# Antibody contacts on a JAB domain-containing protein

A phenylalanine flanked by two arginines marked the site on the target, a JAB domain-containing protein from the TACK group of archaea. The binder was an antibody Fv with a heavy chain (HC) and a light chain (LC), each numbered sequentially.

Target sequence: MKIYFCENVLYSLLSYARDMHPREIFLLLRGKRFRDGFLIYEFLFPPLTTLGKGFVSFNPSMIPIDLTIIGSLHSHPSGILEPSVEDYSGMYGVIMVIIAYPYNGVDCIAVFDKDGRHVHFEVVESSKC

Starting design: VH: QVQLQESGPGLVKPSETLSLTCTVSGFSVSKDAWHWVRQAPGKGLEWLGVIDFLEDTDYNTPFTSRLTISVDTSKNQFSLKLSSVTAADTAVYYCARDENLYLDHWGQGTLVTVSS VL: EIVLTQSPDFQSVTPKEKVTITCRASQSVGDILHWYQQKPDQSPKLLIKHASILASGIPSRFSGSGSGTDFTLTINSLEAEDAATYYCQQNYSSPSTFGQGTKLEIK

All structures and effects on binding described here were computed, not measured. Each trial mutated the best design so far, the incumbent, and was compared with it.

## The CDR-H2 patch and the surrounding loops

The first trial changed HC phenylalanine 53 to valine and HC leucine 54 to tryptophan, and was predicted to impair binding severely. In the starting design, HC Phe53 of CDR-H2 lay against target Tyr4, Phe34, Leu39 and Lys128, and HC Leu54 also met Tyr4. The mutant could not be placed reliably. Valine may have underfilled this largely hydrophobic patch, or tryptophan may have crowded it.

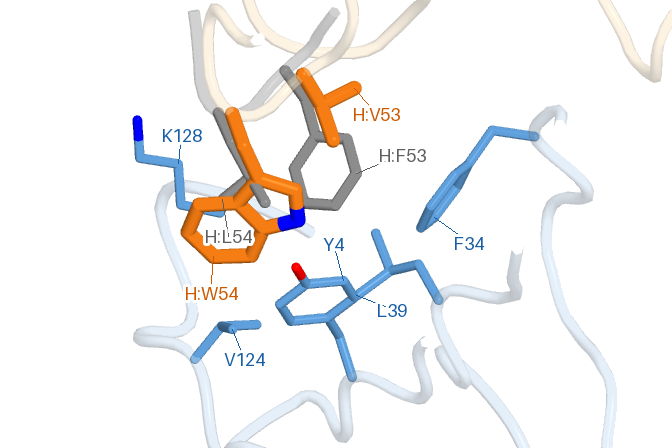
HC phenylalanine 53 to valine and leucine 54 to tryptophan, with old side chains in gray, new ones in orange, and target residues including Tyr4, Phe34 and Leu39 in blue. Dashes in these pictures mark polar contacts in a single prediction; some don't hold up in repeat predictions, and the text doesn't count them.

Mutating HC asparagine 100 to aspartate and HC leucine 101 to aspartate left predicted binding about the same. In CDR-H3, Asp100 kept the hydrogen bond to the backbone of target Arg33 and added contact with Lys32, while Asp101 gave up most of leucine's packing against Arg33 and Phe34. Elsewhere, target Arg35 gained a salt bridge to HC Asp56 but lost its hydrogen bonds to LC Asn91 and Ser94. Gains and losses may have cancelled.

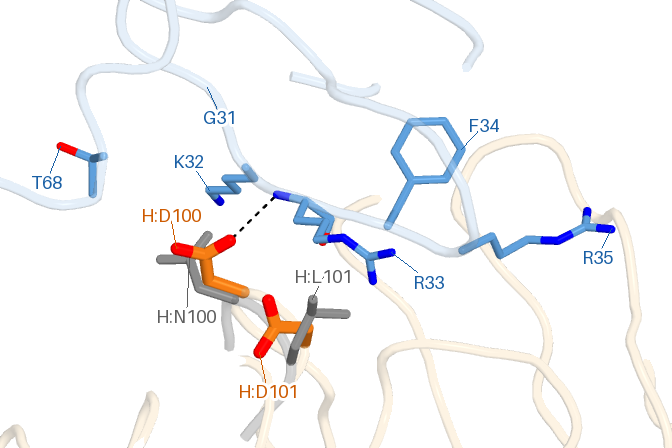
HC asparagine 100 and leucine 101, each to aspartate, beside target Lys32, Arg33, Phe34 and Arg35.

LC isoleucine 53 to arginine, with LC serine 93 to glutamine, was also predicted to make little difference. Arginine rested against target Leu67 as isoleucine had, plausibly through its aliphatic stem. In CDR-L3, serine had only grazed target Arg35, and glutamine found no lasting partner.

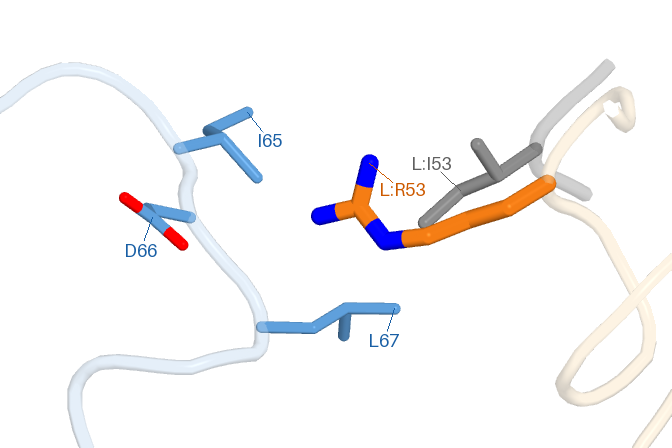
LC isoleucine 53 to arginine near target Ile65, Asp66 and Leu67.

A large loss of binding was predicted for HC phenylalanine 53 to histidine with HC aspartate 58 to tyrosine. The pair put a smaller, more polar ring at the hydrophobic patch and removed the carboxylate that had formed a salt bridge with target Arg35. No dependable complex emerged, and either mutation could have been responsible.

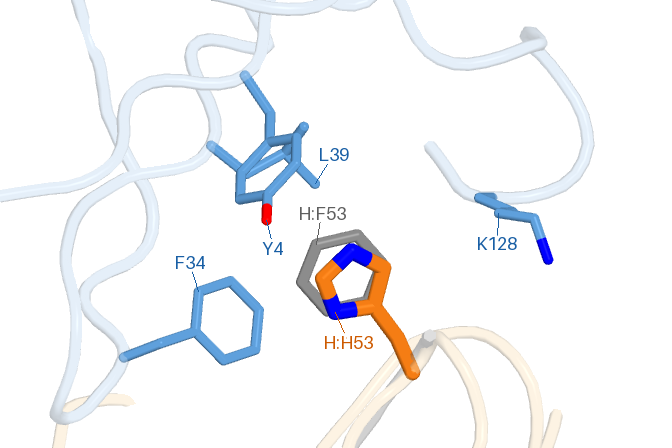
HC phenylalanine 53 to histidine, overlaid on the earlier design's pose, with target Tyr4, Phe34, Leu39 and Lys128.

HC valine 50 to threonine and HC phenylalanine 53 to tyrosine were together predicted to impair binding sharply. Valine had only brushed target Arg35, and the mutant's placement was uncertain. Burying tyrosine's hydroxyl in the patch may have been costly. Every replacement of HC Phe53 had fared badly, suggesting a preference for phenylalanine, although none was tested alone.

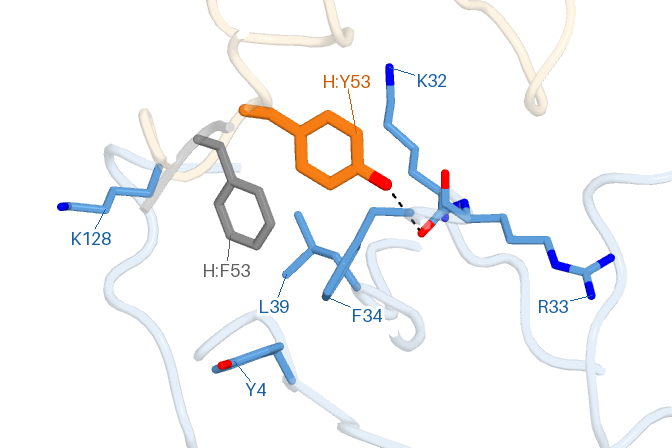
HC phenylalanine 53 to tyrosine among target Tyr4, Phe34, Leu39 and Lys128.

On its own, LC serine 94 to tryptophan had no clear effect on predicted binding. The indole lay against target Arg35, but the hydrogen bonds to that arginine from LC Ser94 and Asn91 disappeared. Broader packing may have compensated for them. The starting design remained the incumbent.

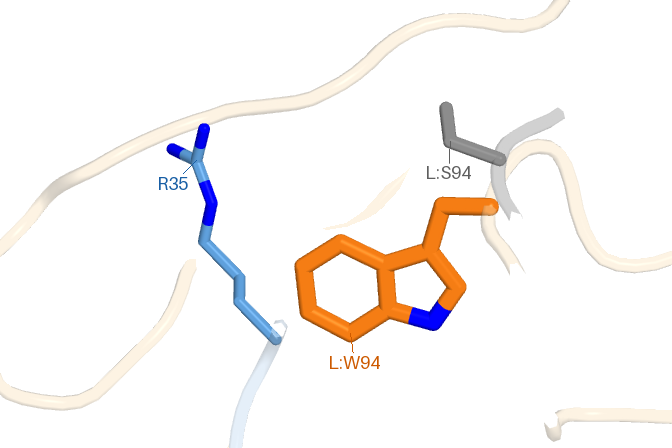
LC serine 94 to tryptophan beside target Arg35.

## CDR-H1 at the target's C-terminus, and the loops around Phe34

HC lysine 31 to glycine was predicted to improve binding and was carried forward. Lysine had leaned on target Cys129, whereas glycine formed a backbone-to-backbone hydrogen bond with target Lys128. HC Ala33 also gained contact with target Phe34, while HC Phe53 lost touch with Lys128. Removing the side chain probably let CDR-H1 approach the target's main chain, and it also took a positive charge away from a lysine-rich surface.

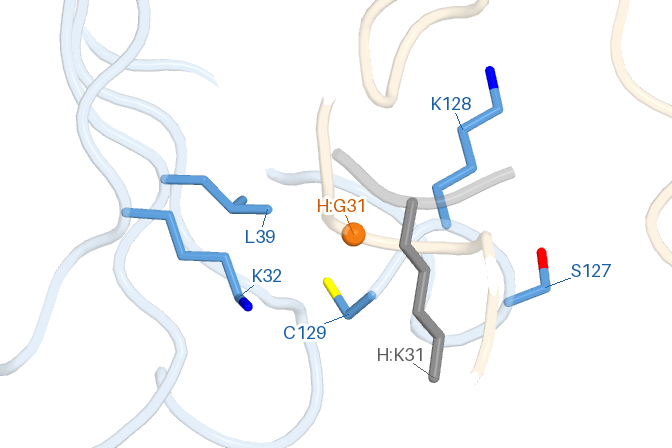
HC lysine 31 to glycine near target Lys32, Ser127, Lys128 and Cys129.

Combining HC glycine 31 to aspartate with LC histidine 50 to glutamine was predicted to impair binding greatly. In the incumbent, glycine had bonded to the backbone of target Lys128, and histidine had rested on target Leu67. Restoring a side chain at HC 31 might have disrupted that close approach, but without a trustworthy structure the cause stayed open.

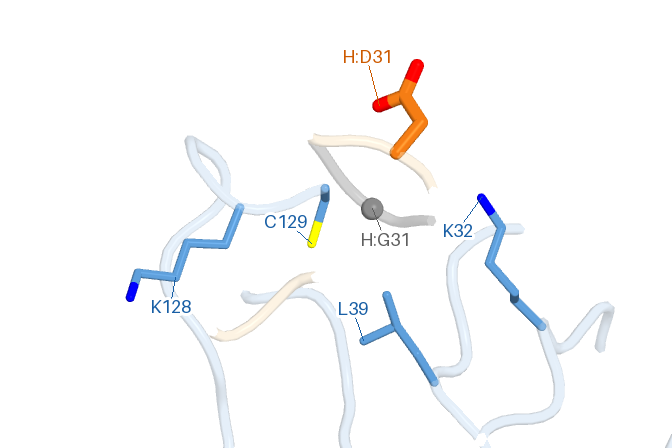
HC glycine 31 to aspartate with target Lys32, Leu39, Lys128 and Cys129.

The next trial, HC aspartate 52 to tyrosine with HC leucine 101 to tryptophan, gave far weaker predicted binding. Both original residues had touched target Phe34, and leucine had also met Arg33. The mutant had no reliable binding orientation. One or both of the larger rings may have crowded this strand of the target.

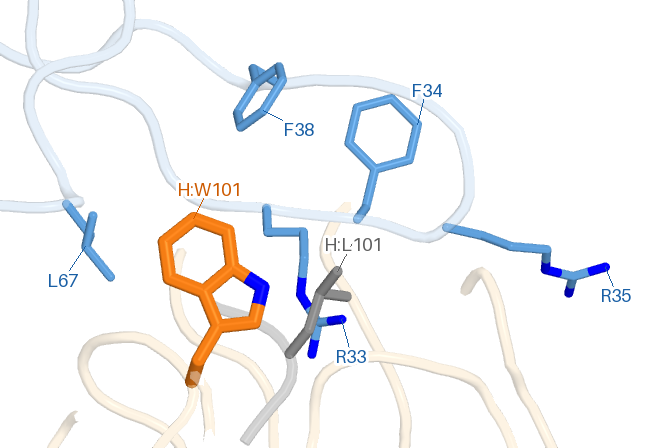
HC leucine 101 to tryptophan beside target Arg33, Phe34 and Arg35.

HC glycine 31 to tyrosine, made alone, was predicted to impair binding heavily. No credible complex was obtained, but here the loss belonged to a single position. A bulky ring presumably could not fit where glycine had brought the loop up to the backbone of target Lys128.

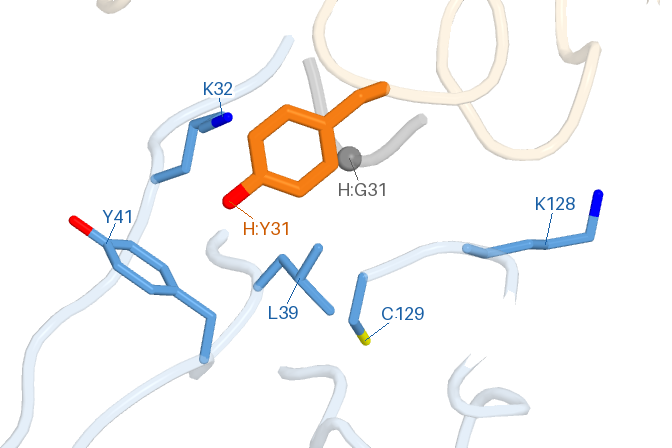
HC glycine 31 to tyrosine near target Lys32, Tyr41, Lys128 and Cys129.

## The basic stretch from target Lys32 to Arg35

HC aspartate 98 to glutamate and LC tyrosine 92 to glycine were together predicted to improve binding, and both entered the incumbent. Their own contacts did not explain the gain: glutamate only skimmed target Arg33 and Phe34, and LC 92 stayed at the fringe of target Arg35. Neighbouring LC Asn91 gained a hydrogen bond from its backbone to Arg35, perhaps because glycine let CDR-L3 adjust. Meanwhile, HC Asp52 lost contact with target Phe34, and LC Lys49 with target Leu67. Neither mutation could be credited separately.

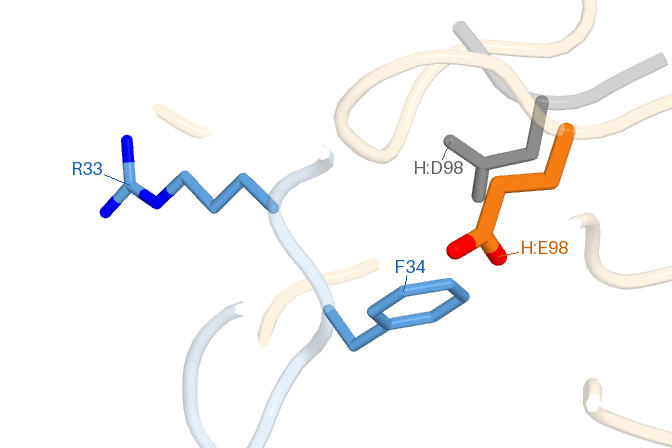
HC aspartate 98 to glutamate near target Arg33 and Phe34.

Predicted binding held about level with HC aspartate 32 to tyrosine plus HC asparagine 100 to aspartate. Tyrosine replaced a salt bridge to target Lys32 with packing against the same residue. HC Asp100 again preserved the hydrogen bond to the backbone of target Arg33, though without asparagine's packing there.

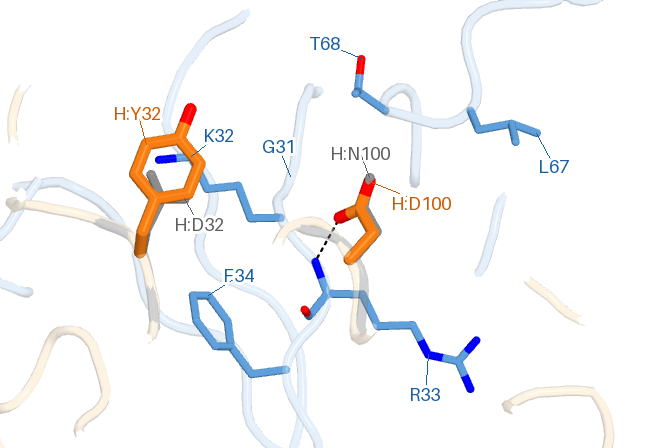
HC aspartate 32 to tyrosine and asparagine 100 to aspartate with target Lys32, Arg33 and Phe34.

Tested alone, HC aspartate 32 to tyrosine was likewise predicted to leave binding essentially unchanged. The salt bridge to target Lys32 again gave way to packing. Lysine offers both a charged tip and a hydrocarbon stem, and engaging either appeared to serve about equally.

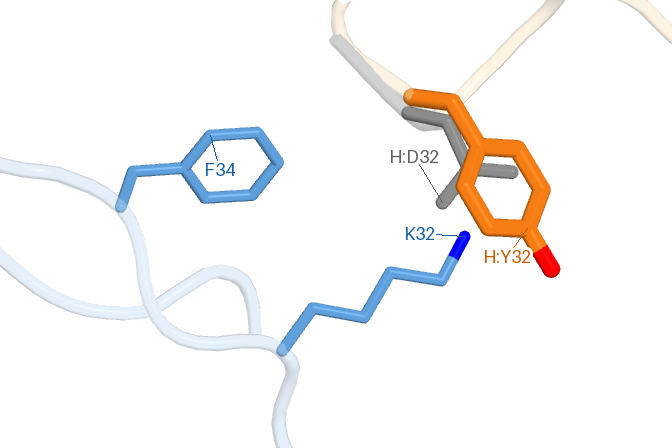
HC aspartate 32 to tyrosine beside target Lys32 and Phe34.

HC serine 30 to glutamine with HC aspartate 32 to tryptophan was predicted neither to improve nor to impair binding appreciably. Glutamine retained serine's hydrogen bond to the backbone of target Ser127 but lost its contact with Lys128. Tryptophan lay against target Lys32 as tyrosine had, again suggesting room for a ring. The incumbent kept HC Ser30, Asp32 and Asn100.

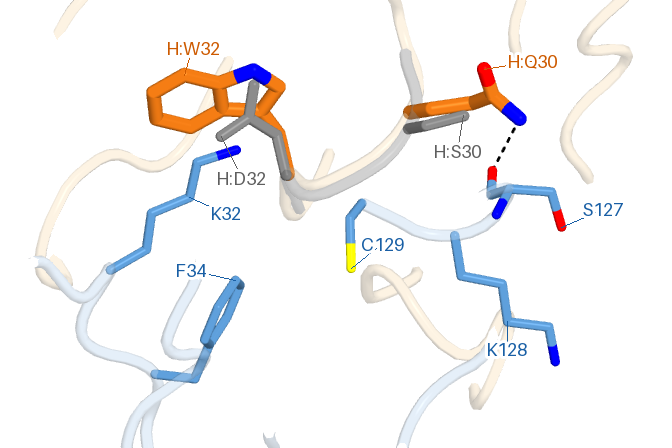
HC serine 30 to glutamine and aspartate 32 to tryptophan near target Lys32, Ser127 and Lys128.

Pairing HC aspartate 52 to tyrosine with HC aspartate 58 to glutamate was predicted to improve binding, and both mutations were kept. Asp52 had by then no stable contact, whereas tyrosine set its ring against target Phe34 and hydrogen-bonded to Arg35. Glutamate maintained the salt bridge to Arg35, although HC Asn100 lost its hydrogen bond to the backbone of target Arg33.

Tyrosine's aromatic ring and polar tip seemed well matched to this spot, but glutamate's longer reach may also have helped. The result pointed to HC Trp101 as the likelier problem in the earlier trial containing HC Tyr52, though the incumbent had changed in between.

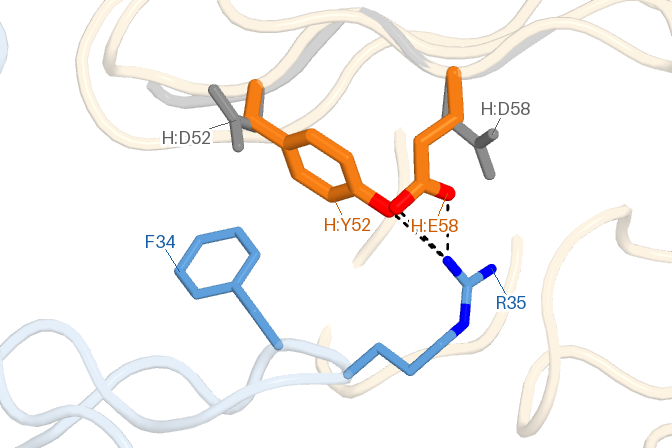
HC aspartate 52 to tyrosine and aspartate 58 to glutamate beside target Phe34 and Arg35.

HC glycine 31 to isoleucine, with HC glutamate 58 to aspartate, was predicted to impair binding and was not kept. Isoleucine touched target Lys32 and Cys129 but lacked glycine's backbone hydrogen bonds to Lys32 and Lys128, and HC Ser30 lost its hold on target Ser127 and Lys128. Aspartate still formed the salt bridge with target Arg35, yet HC Tyr52 no longer hydrogen-bonded to that arginine. The added packing apparently did not repay these losses, to which either mutation may have contributed.

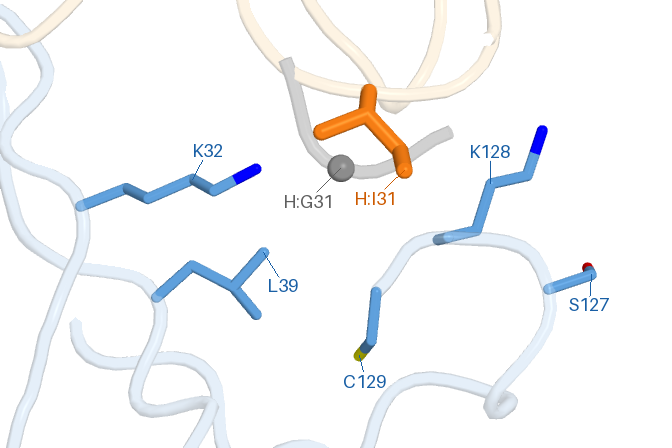
HC glycine 31 to isoleucine among target Lys32, Ser127, Lys128 and Cys129.

## The whole interface

The best design carried HC lysine 31 to glycine, aspartate 52 to tyrosine, aspartate 58 to glutamate and aspartate 98 to glutamate, along with LC tyrosine 92 to glycine. It was predicted to bind far better than the starting design, and its interface was modelled with confidence.

Final design: VH: QVQLQESGPGLVKPSETLSLTCTVSGFSVSGDAWHWVRQAPGKGLEWLGVIYFLEDTEYNTPFTSRLTISVDTSKNQFSLKLSSVTAADTAVYYCAREENLYLDHWGQGTLVTVSS VL: EIVLTQSPDFQSVTPKEKVTITCRASQSVGDILHWYQQKPDQSPKLLIKHASILASGIPSRFSGSGSGTDFTLTINSLEAEDAATYYCQQNGSSPSTFGQGTKLEIK

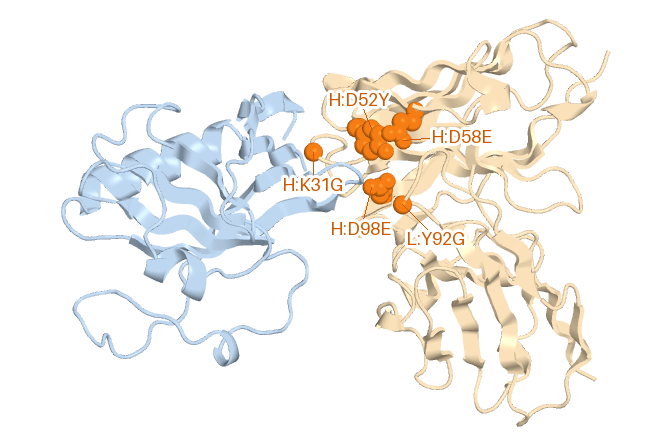
The final complex, with the target in pale blue, the binder in pale orange, and side chains that differ from the start as orange spheres.

The predictions favored a hydrophobic core around target Phe34, built from HC Ala33, Tyr52, Phe53 and Leu101, with HC Phe53 and Leu54 also covering target Tyr4 and Val124. At target Arg35 they favored several kinds of partner together: an acid at HC 58, tyrosine at HC 52 and hydrogen bonds from LC Asn91. Glycine at LC 92 and glutamate at HC 98 were favored as a pair, despite little direct contact. Near the target's C-terminus, the preference was for glycine at HC 31, which allowed backbone hydrogen bonding, supported by HC Ser30 and a salt bridge from HC Glu55 to target Lys128.

HC 32 accepted an acid or an aromatic ring, and extra acids at HC 100 and 101 brought no predicted gain despite the basic surface. The predictions argued against bulk at HC 31 and, on the evidence of paired mutations only, against replacing HC Phe53 or placing tryptophan at HC 101.